# Designing a minibinder against a DinB-like protein

The target is a DinB-like domain-containing protein from Chloroflexota: MNALEVLKYGHLTVLGTVEAVPEHLWDEPDVCGVWPSKGVIAHLASFELAFVDVLIECAGGGPTPYLDAFRAGGSFNDDEVARRLALPPAEVIREYTEAHEHSMDLAREVPRGRWSEPGTLPWYGMEYSLDDLVVYQYYGHKREHTAQIAAFLDRVARGVTVDGTAGRATSQG

The starting binder is a 75-residue minibinder: QDYSLRESLYNFSYYLGKDLRRNGDSESLREADKRFAGRFLKRFFPGYDIRALSYDEFIELLEEFHRKNFPDYFR

In silico complex, binder last:
């Protein structure tokens, strides 16, 4: 498996989804739990920053503050989203894309055999390799979250198209 | 928890069901799709070796799962 290709197409899925969100809908709530679409992208940005730190640590470097916070667990997801919700969507998107570009620069320097070595990420599980992290958290996870946004946009479009007038006259739902 | 096994598989299959094309024709992307979704599909299709399926067979299985389990979303 080519991990760089999988990372690239996970990223392209995010970009395609971002491009589809109308400006007035970025703050509409309840796209993923209580999070708006902007919150979903902020969550992905925090995960990209943590991936940069994973790659730095794999190269024997540091510091790794996003990875440290991620491994500490608890409220990482909600905290990282909350601190970004006041930002314009463009700034959240820029942070995500810059972190992705940084991660790709680092990923190109990972030795080929390193990607498939199990036990590289003991905090993720001793049976997992860096390839597994990429597939699950930086490809599949991105597709899950982008699907939540796409499903939201479809619900908005169906509501406007099918029940714009009738929905107001009858019931919520 | 963040989300259930069924909801995760629904979100993944929903996106795939709306666009069956993939960015690029890639063995790596086909393998990644099967590895990620196969982790969830084992609970619903325990007699299948998801990773041994052809990609077309895997897509058919995922679409069948989606139709049977989420009929309101398959339009």
């Amino acid at each position: 498996m080519n991990a760089l290709e999988v990372l690239k197409y996970g990223h392209l899925t995010v970009l395609g989804t971002v491009e589809a969100v109308p400006e007035h809908l970025w703050d509409e709530p309840d796209v993923c739990g209580v999070w708006p679409s902007k919150g979903v992208i902020a969550h992905l940005a925090s995960f990209e920053l943590a991936f940069v730190d994973v790659l730095i640590e794999c190269a024997g470097g540091g510091p790794t503050p996003y990875l440290d916070a991620f491994r500490a667990g608890g409220s990482f997801n909600d905290d990282e989203v909350a601190r970004r919700l006041a930002l314009p969507p463009a700034e959240v998107i820029r942070e995500y894309t810059e972190a992705h570009e940084h991660s790709m620069d680092l990923a190109r320097e990972v030795p080929r055999g390193r990607w498939s070595e199990p036990g590289t990420l003991p905090w993720y599980g001793m049976e997992y390799s860096l390839d597994d992290l990429v597939v699950y958290q930086y490809y599949g996870h991105k597709r899950e979250h982008t699907a939540q946004i796409a499903a939201f946009l479809d619900r908005v479009a169906r509501g406007v198209t099918v029940d714009g007038t009738a929905g107001r006259a009858t019931s919520q739902g | 928890q963040d989300y259930s096994l069924r909801e995760s598989l629904y979100n993944f299959s929903y996106y795939l069901g709306k666009d069956l094309r993939r960015n690029g024709d890639s063995e790596s992307l086909r393998e990644a799709d099967k590895r990620f979704a196969g982790r969830f599909l084992k609970r619903f299709f325990p007699g299948y070796d998801i990773r041994a399926l052809s990609y077309d067979e895997f897509i058919e299985l995922l679409e069948e799962f989606h139709r049977k389990n989420f009929p309101d979303y398959f339009r």

The site is mostly helical. It brings the target's N-terminal region, including E5, Y9 and T13, together with a later stretch that includes Y139, R143 and E144. The binder faces it with helix 1, helix 2 and the loop between them. Every structure and binding outcome here comes from computation rather than experiment.

Each design is made from the current lead, the best sequence so far, and compared with it. Mutations carry forward only when they improve on that lead.

## The helices facing the target

What is your verdict on A32->F: a help, a hindrance, or neither? A large hindrance, by prediction. In helix 2, the binder's A32 rests against the target's V6 and Y139. With phenylalanine there, the binder can no longer be placed reliably on the target. That leaves no new contacts to interpret, but a space suited to a methyl group probably cannot hold a ring.

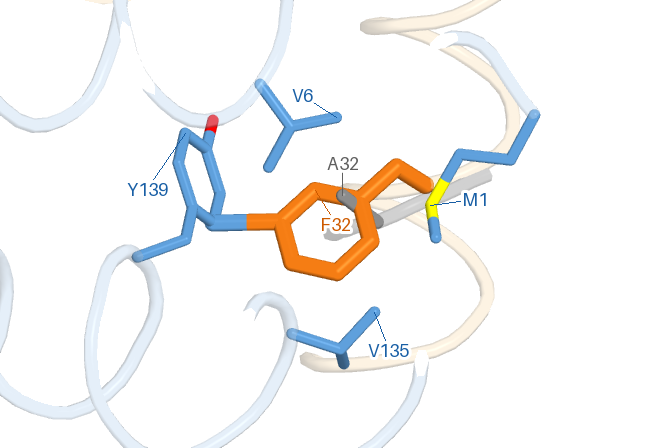
A32->F near target M1, V6, V135 and Y139, with the old side chain gray, the new one orange and target residues blue. The close-ups each come from a single predicted structure, whose polar contacts are dashed; some don't hold up in repeat predictions, and the text doesn't count them.

Does E7->K/N11->E/Y15->Q/L29->V give a tighter or a looser binder? Tighter, as modelled, and this design becomes the current lead. In helix 1, E11 keeps the old asparagine's contact with target E144, reaches A147 and hydrogen-bonds to Q148. Where the binder's Y15 lies against target T13 and A147, Q15 meets T13 and R143 and hydrogen-bonds to T146. The binder's K7 only grazes target Q148.

In helix 2, V29 keeps leucine's contact with target Y9 and trades V6 for Y139. The binder's F12 also gains packing on target Y139 and G140, and its Y14 on target A147. New hydrogen bonds and a closer fit plausibly both contribute, but no single mutation can take the credit.

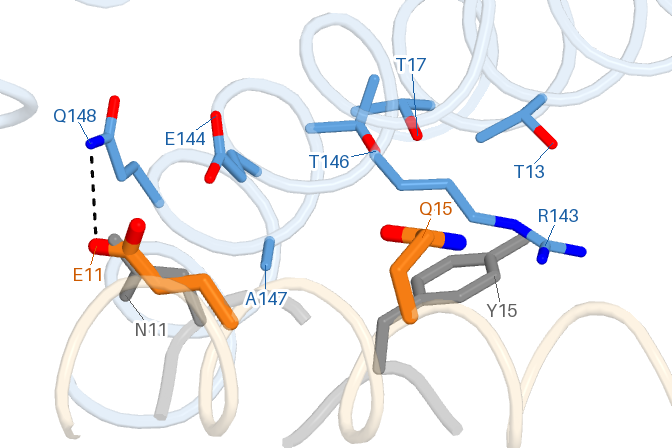
Y15->Q and N11->E with target T13, T17, R143, E144, T146, A147 and Q148.

What is the binding outcome of N23->A? A predicted reduction. The binder's N23, in helix 1, lies against target Y9, which alanine scarcely reaches. Further along the helix, E11 loses target A147, and Q15 loses its packing on target T13 and R143. The longer side chain may help keep the helix seated.

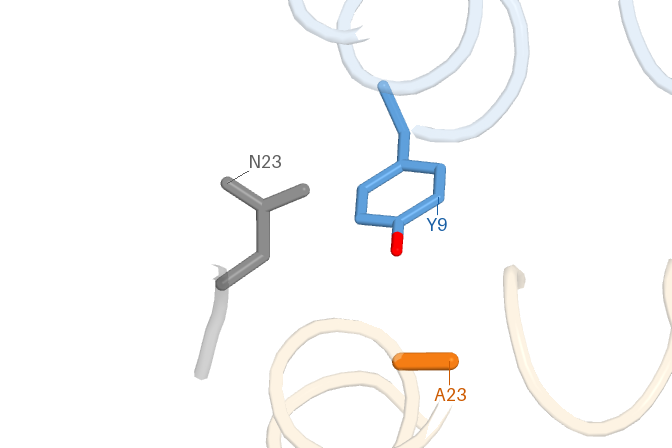
N23->A beside target Y9, with the old binder laid onto the new pose.

How does F12->Q affect the favorability of binding? It is computed to go down. The binder's F12 covers target Y139, G140 and R143. Glutamine instead hydrogen-bonds to target R143 and T146, and the binder shifts. Its S4 picks up target A151 and D154, but its S8 and E11 both let go of target E144. The added hydrogen bonds apparently cannot make up for the ring's packing.

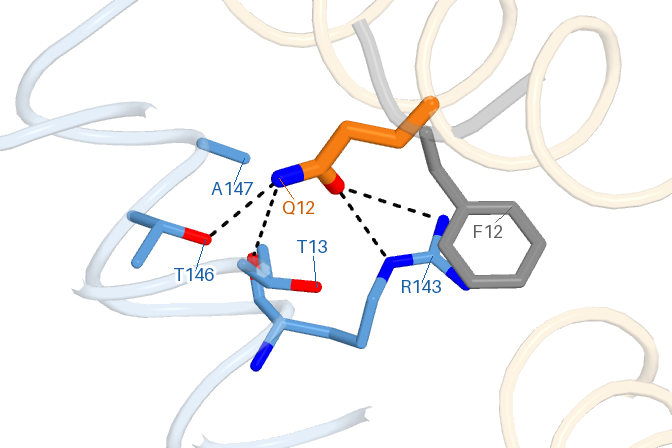
F12->Q with target T13, R143, T146 and A147, the old binder superimposed on the new pose.

Would you class D33->L as affinity-enhancing, affinity-reducing or neutral? Strongly affinity-reducing, in the prediction. From helix 2, D33 hydrogen-bonds to target Y139 and forms a salt bridge with target R143. Leucine still touches the tyrosine but can make neither polar interaction, and the binder's Q15 loses target R143 and T146. The two side chains branch alike, which suggests that the carboxylate is what matters.

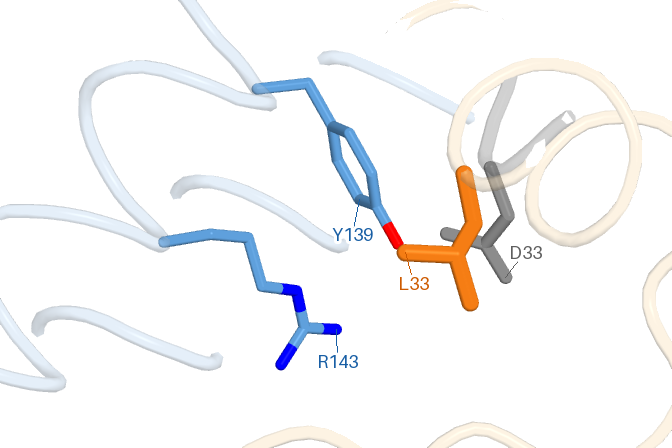
D33->L with target Y139 and R143.

## The connecting loop and helix 2

Does S26->Y/R35->Q/R39->Y/R75->A hurt or help binding? It is expected to hurt a great deal. The binder's loop loses the hydrogen bond from S26 to target E5. In helix 2, Q35 stays against target V135 but lacks arginine's salt bridge to D132, and Y39 gives up arginine's contact with target Y136. Binder position 75 has no lasting contact either way. Several interactions vanish together, so this design alone cannot apportion the blame.

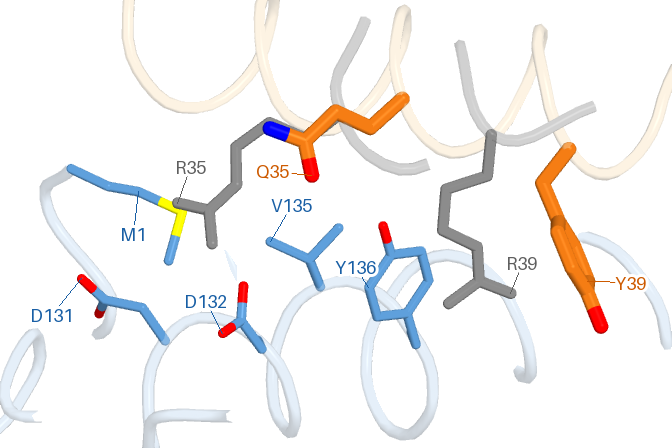
R35->Q and R39->Y with target M1, D131, D132, V135 and Y136.

Is G38->S a help, a hindrance, or neither? Neither, really: predicted binding is about the same. This helix 2 position does not engage the target as glycine or as serine, and the binder's nearby R35 merely trades target M1 for D131. The current lead keeps its glycine.

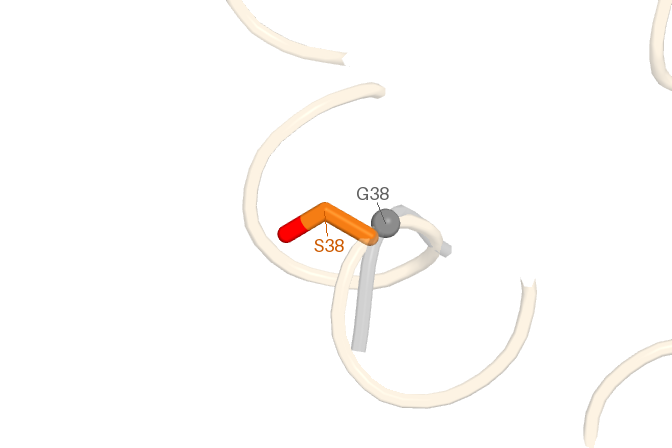
G38->S, with no target residue close enough to draw.

## The middle of helix 1

Is the Q15->M/D19->T/G24->H/R75->P design tighter or looser than the current lead? Looser, by prediction. The binder's M15 lies against target R143 and A147 but loses glutamine's hydrogen bond to T146. Its D19 has a hydrogen bond to target T13 and a salt bridge to R143; T19 hydrogen-bonds to that arginine but gives up the charge pairing and the T13 contact.

Binder positions 24 and 75 make no steady contact before or after, while S8 and E11 lose target E144. The lost polar interactions are a likely cause, though none of the mutations is tested alone.

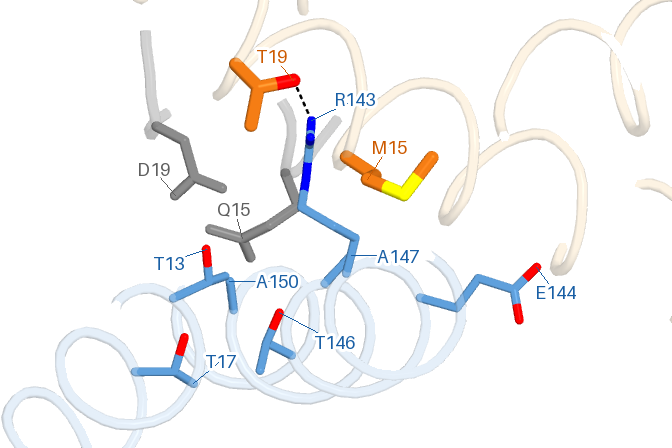
Q15->M and D19->T with target T13, T17, R143, E144, T146, A147 and A150.

What happens to binding with F12->H? A large computed reduction. Histidine touches target R143 and hydrogen-bonds to T13, but abandons phenylalanine's contacts with Y139 and G140. The binder shifts, and its S8 and E11 again part from target E144. Since glutamine and histidine both disturb the pose, this position seems to need a large nonpolar surface, which a smaller, polar ring does not supply.

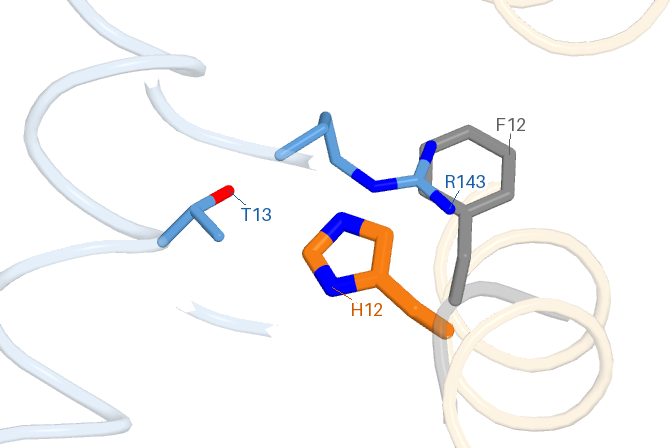
F12->H with target T13 and R143, the old binder laid onto the new pose.

## The loops and the flanking helices

Does the favorability of binding go up or down with R51->M? Up, as modelled, and M51 joins the current lead. Neither arginine nor methionine at this binder loop position makes steady contact with the target, so the contacts do not explain the gain.

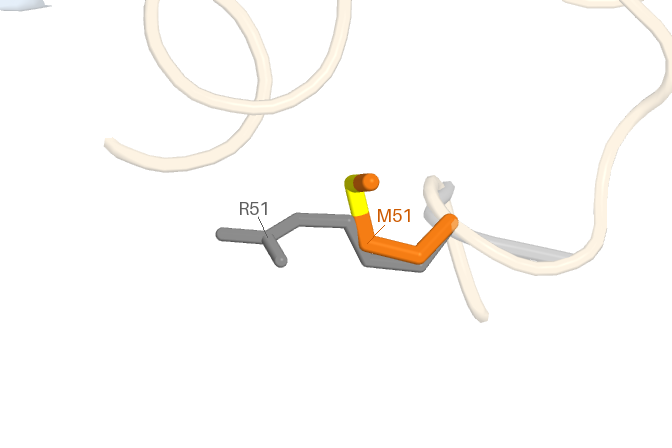
R51->M, with no target residue near enough to show.

Where does S26->P belong: affinity-enhancing, affinity-reducing or neutral? It is predicted to be affinity-reducing. Proline finds target Y9 but has no hydroxyl to keep serine's hydrogen bond to target E5. The binder's Q15 and D19 also lose their hydrogen bonds to target T146 and T13, respectively. The loop's link to E5 may help position the neighboring helix.

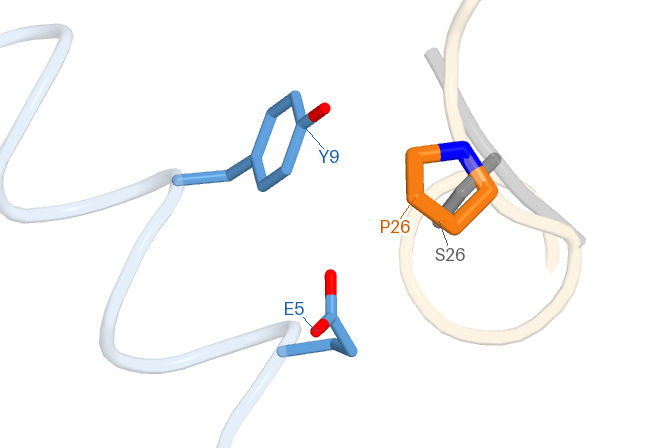
S26->P with target E5 and Y9.

Would you say D33->S hurts or helps? It hurts predicted binding badly. Serine only brushes target Y139, losing aspartate's hydrogen bond there and its salt bridge to target R143. Hydrogen bonds from the binder's Q15 and D19 go too. With both a nonpolar and a small polar replacement faring poorly, the likely requirement is aspartate's charge and reach.

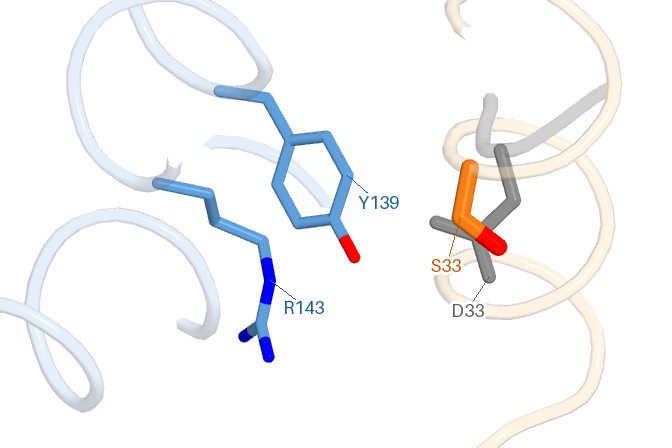
D33->S with target Y139 and R143.

What is your verdict on S26->Y by itself? A major hindrance, as computed. Tyrosine loses the hydrogen bond to target E5 and, unlike proline, finds no other steady partner. The binder shifts: its L16 gains target Y9 and its F36 gains target Y139, but its S8 and E11 lose target E144. This mutation could therefore account for much of the earlier combined design's decline, although that does not clear its companions.

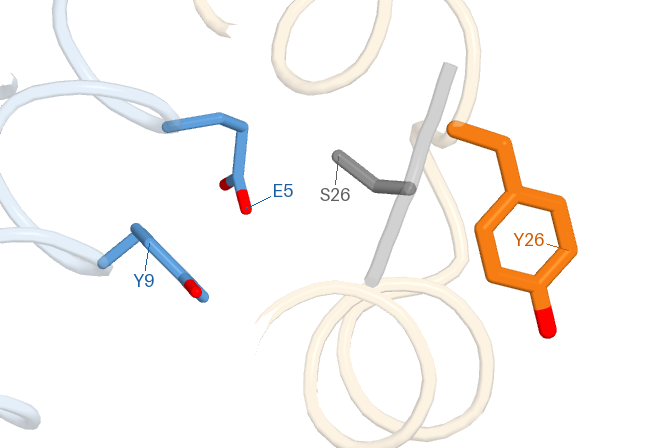
S26->Y with target E5 and Y9.

Does S8->N make the binder tighter or looser? Looser, in the model. The binder's S8, early in helix 1, hydrogen-bonds to target E144, whereas asparagine only rests against it. An amide can donate hydrogen bonds too, so the difficulty is probably one of geometry.

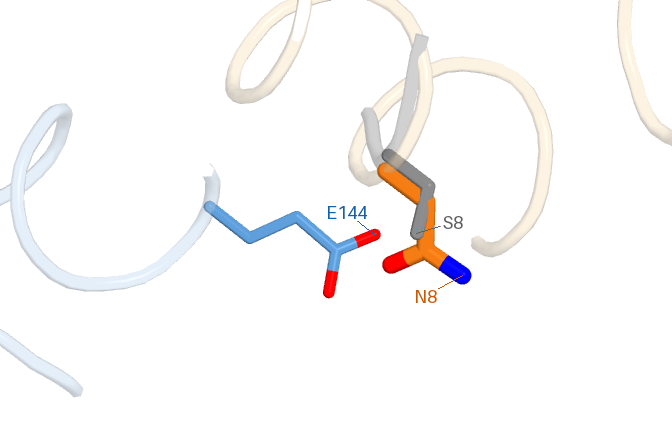
S8->N beside target E144.

What is the binding outcome of E31->P? A large predicted reduction. The binder's E31 touches target M1, and with proline no trustworthy pose emerges. Proline lacks the backbone NH used in helical hydrogen bonding, so distortion of helix 2 is a plausible cause, though an unconfirmed one.

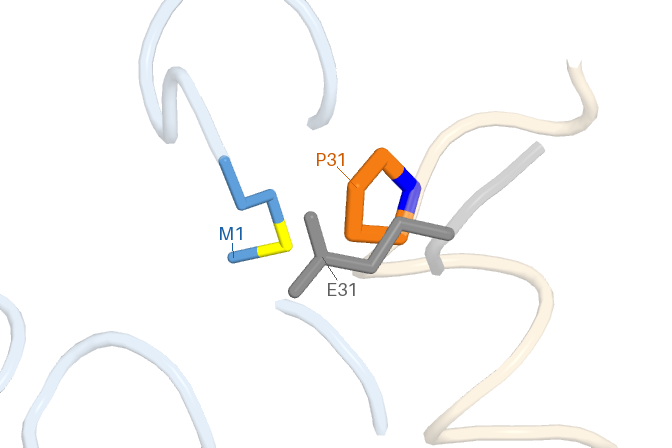
E31->P near target M1, with the variant laid onto the earlier design's pose.

## The whole interface

The best design carries E7->K/N11->E/Y15->Q/L29->V/R51->M. It is predicted to bind far better than the start, and its interface is modelled with confidence.

Its sequence is: QDYSLRKSLYEFSYQLGKDLRRNGDSESVREADKRFAGRFLKRFFPGYDIMALSYDEFIELLEEFHRKNFPDYFR

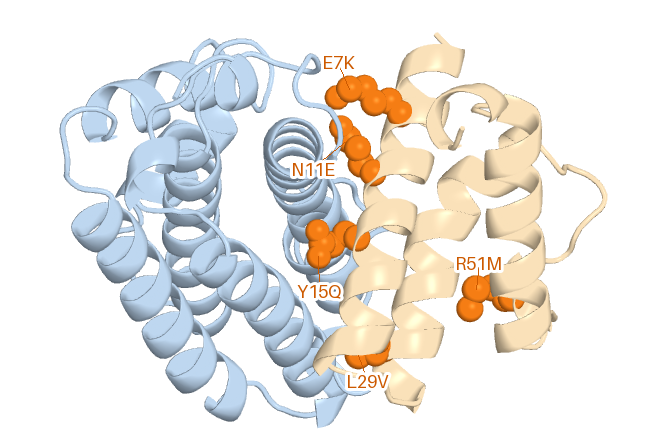
The final complex, with the target pale blue, the binder pale orange and side chains that differ from the start as orange spheres.

So what does this target want? At the center, the predictions favor nonpolar packing combined with acidic partners for target R143. The binder's F12, V29 and small A32 surround target Y139, its F36 covers target V135 and Y136, and its D19 and D33 form salt bridges to the arginine.

Around that center, they favor polar side chains of suitable length: binder S8 for target E144, binder S26 for target E5, and binder N23 rather than alanine. The binder's E11, Q15 and R35 pair with target Q148, T146 and D132, respectively, though these, like D19 and V29, are only changed in groups. Binder M51 is favored without an evident structural reason.

The predictions argue against bulk at binder position 32, polar replacements for F12, neutral replacements for D33, giving up the serine hydrogen bonds at 8 and 26, and proline at 31 in helix 2.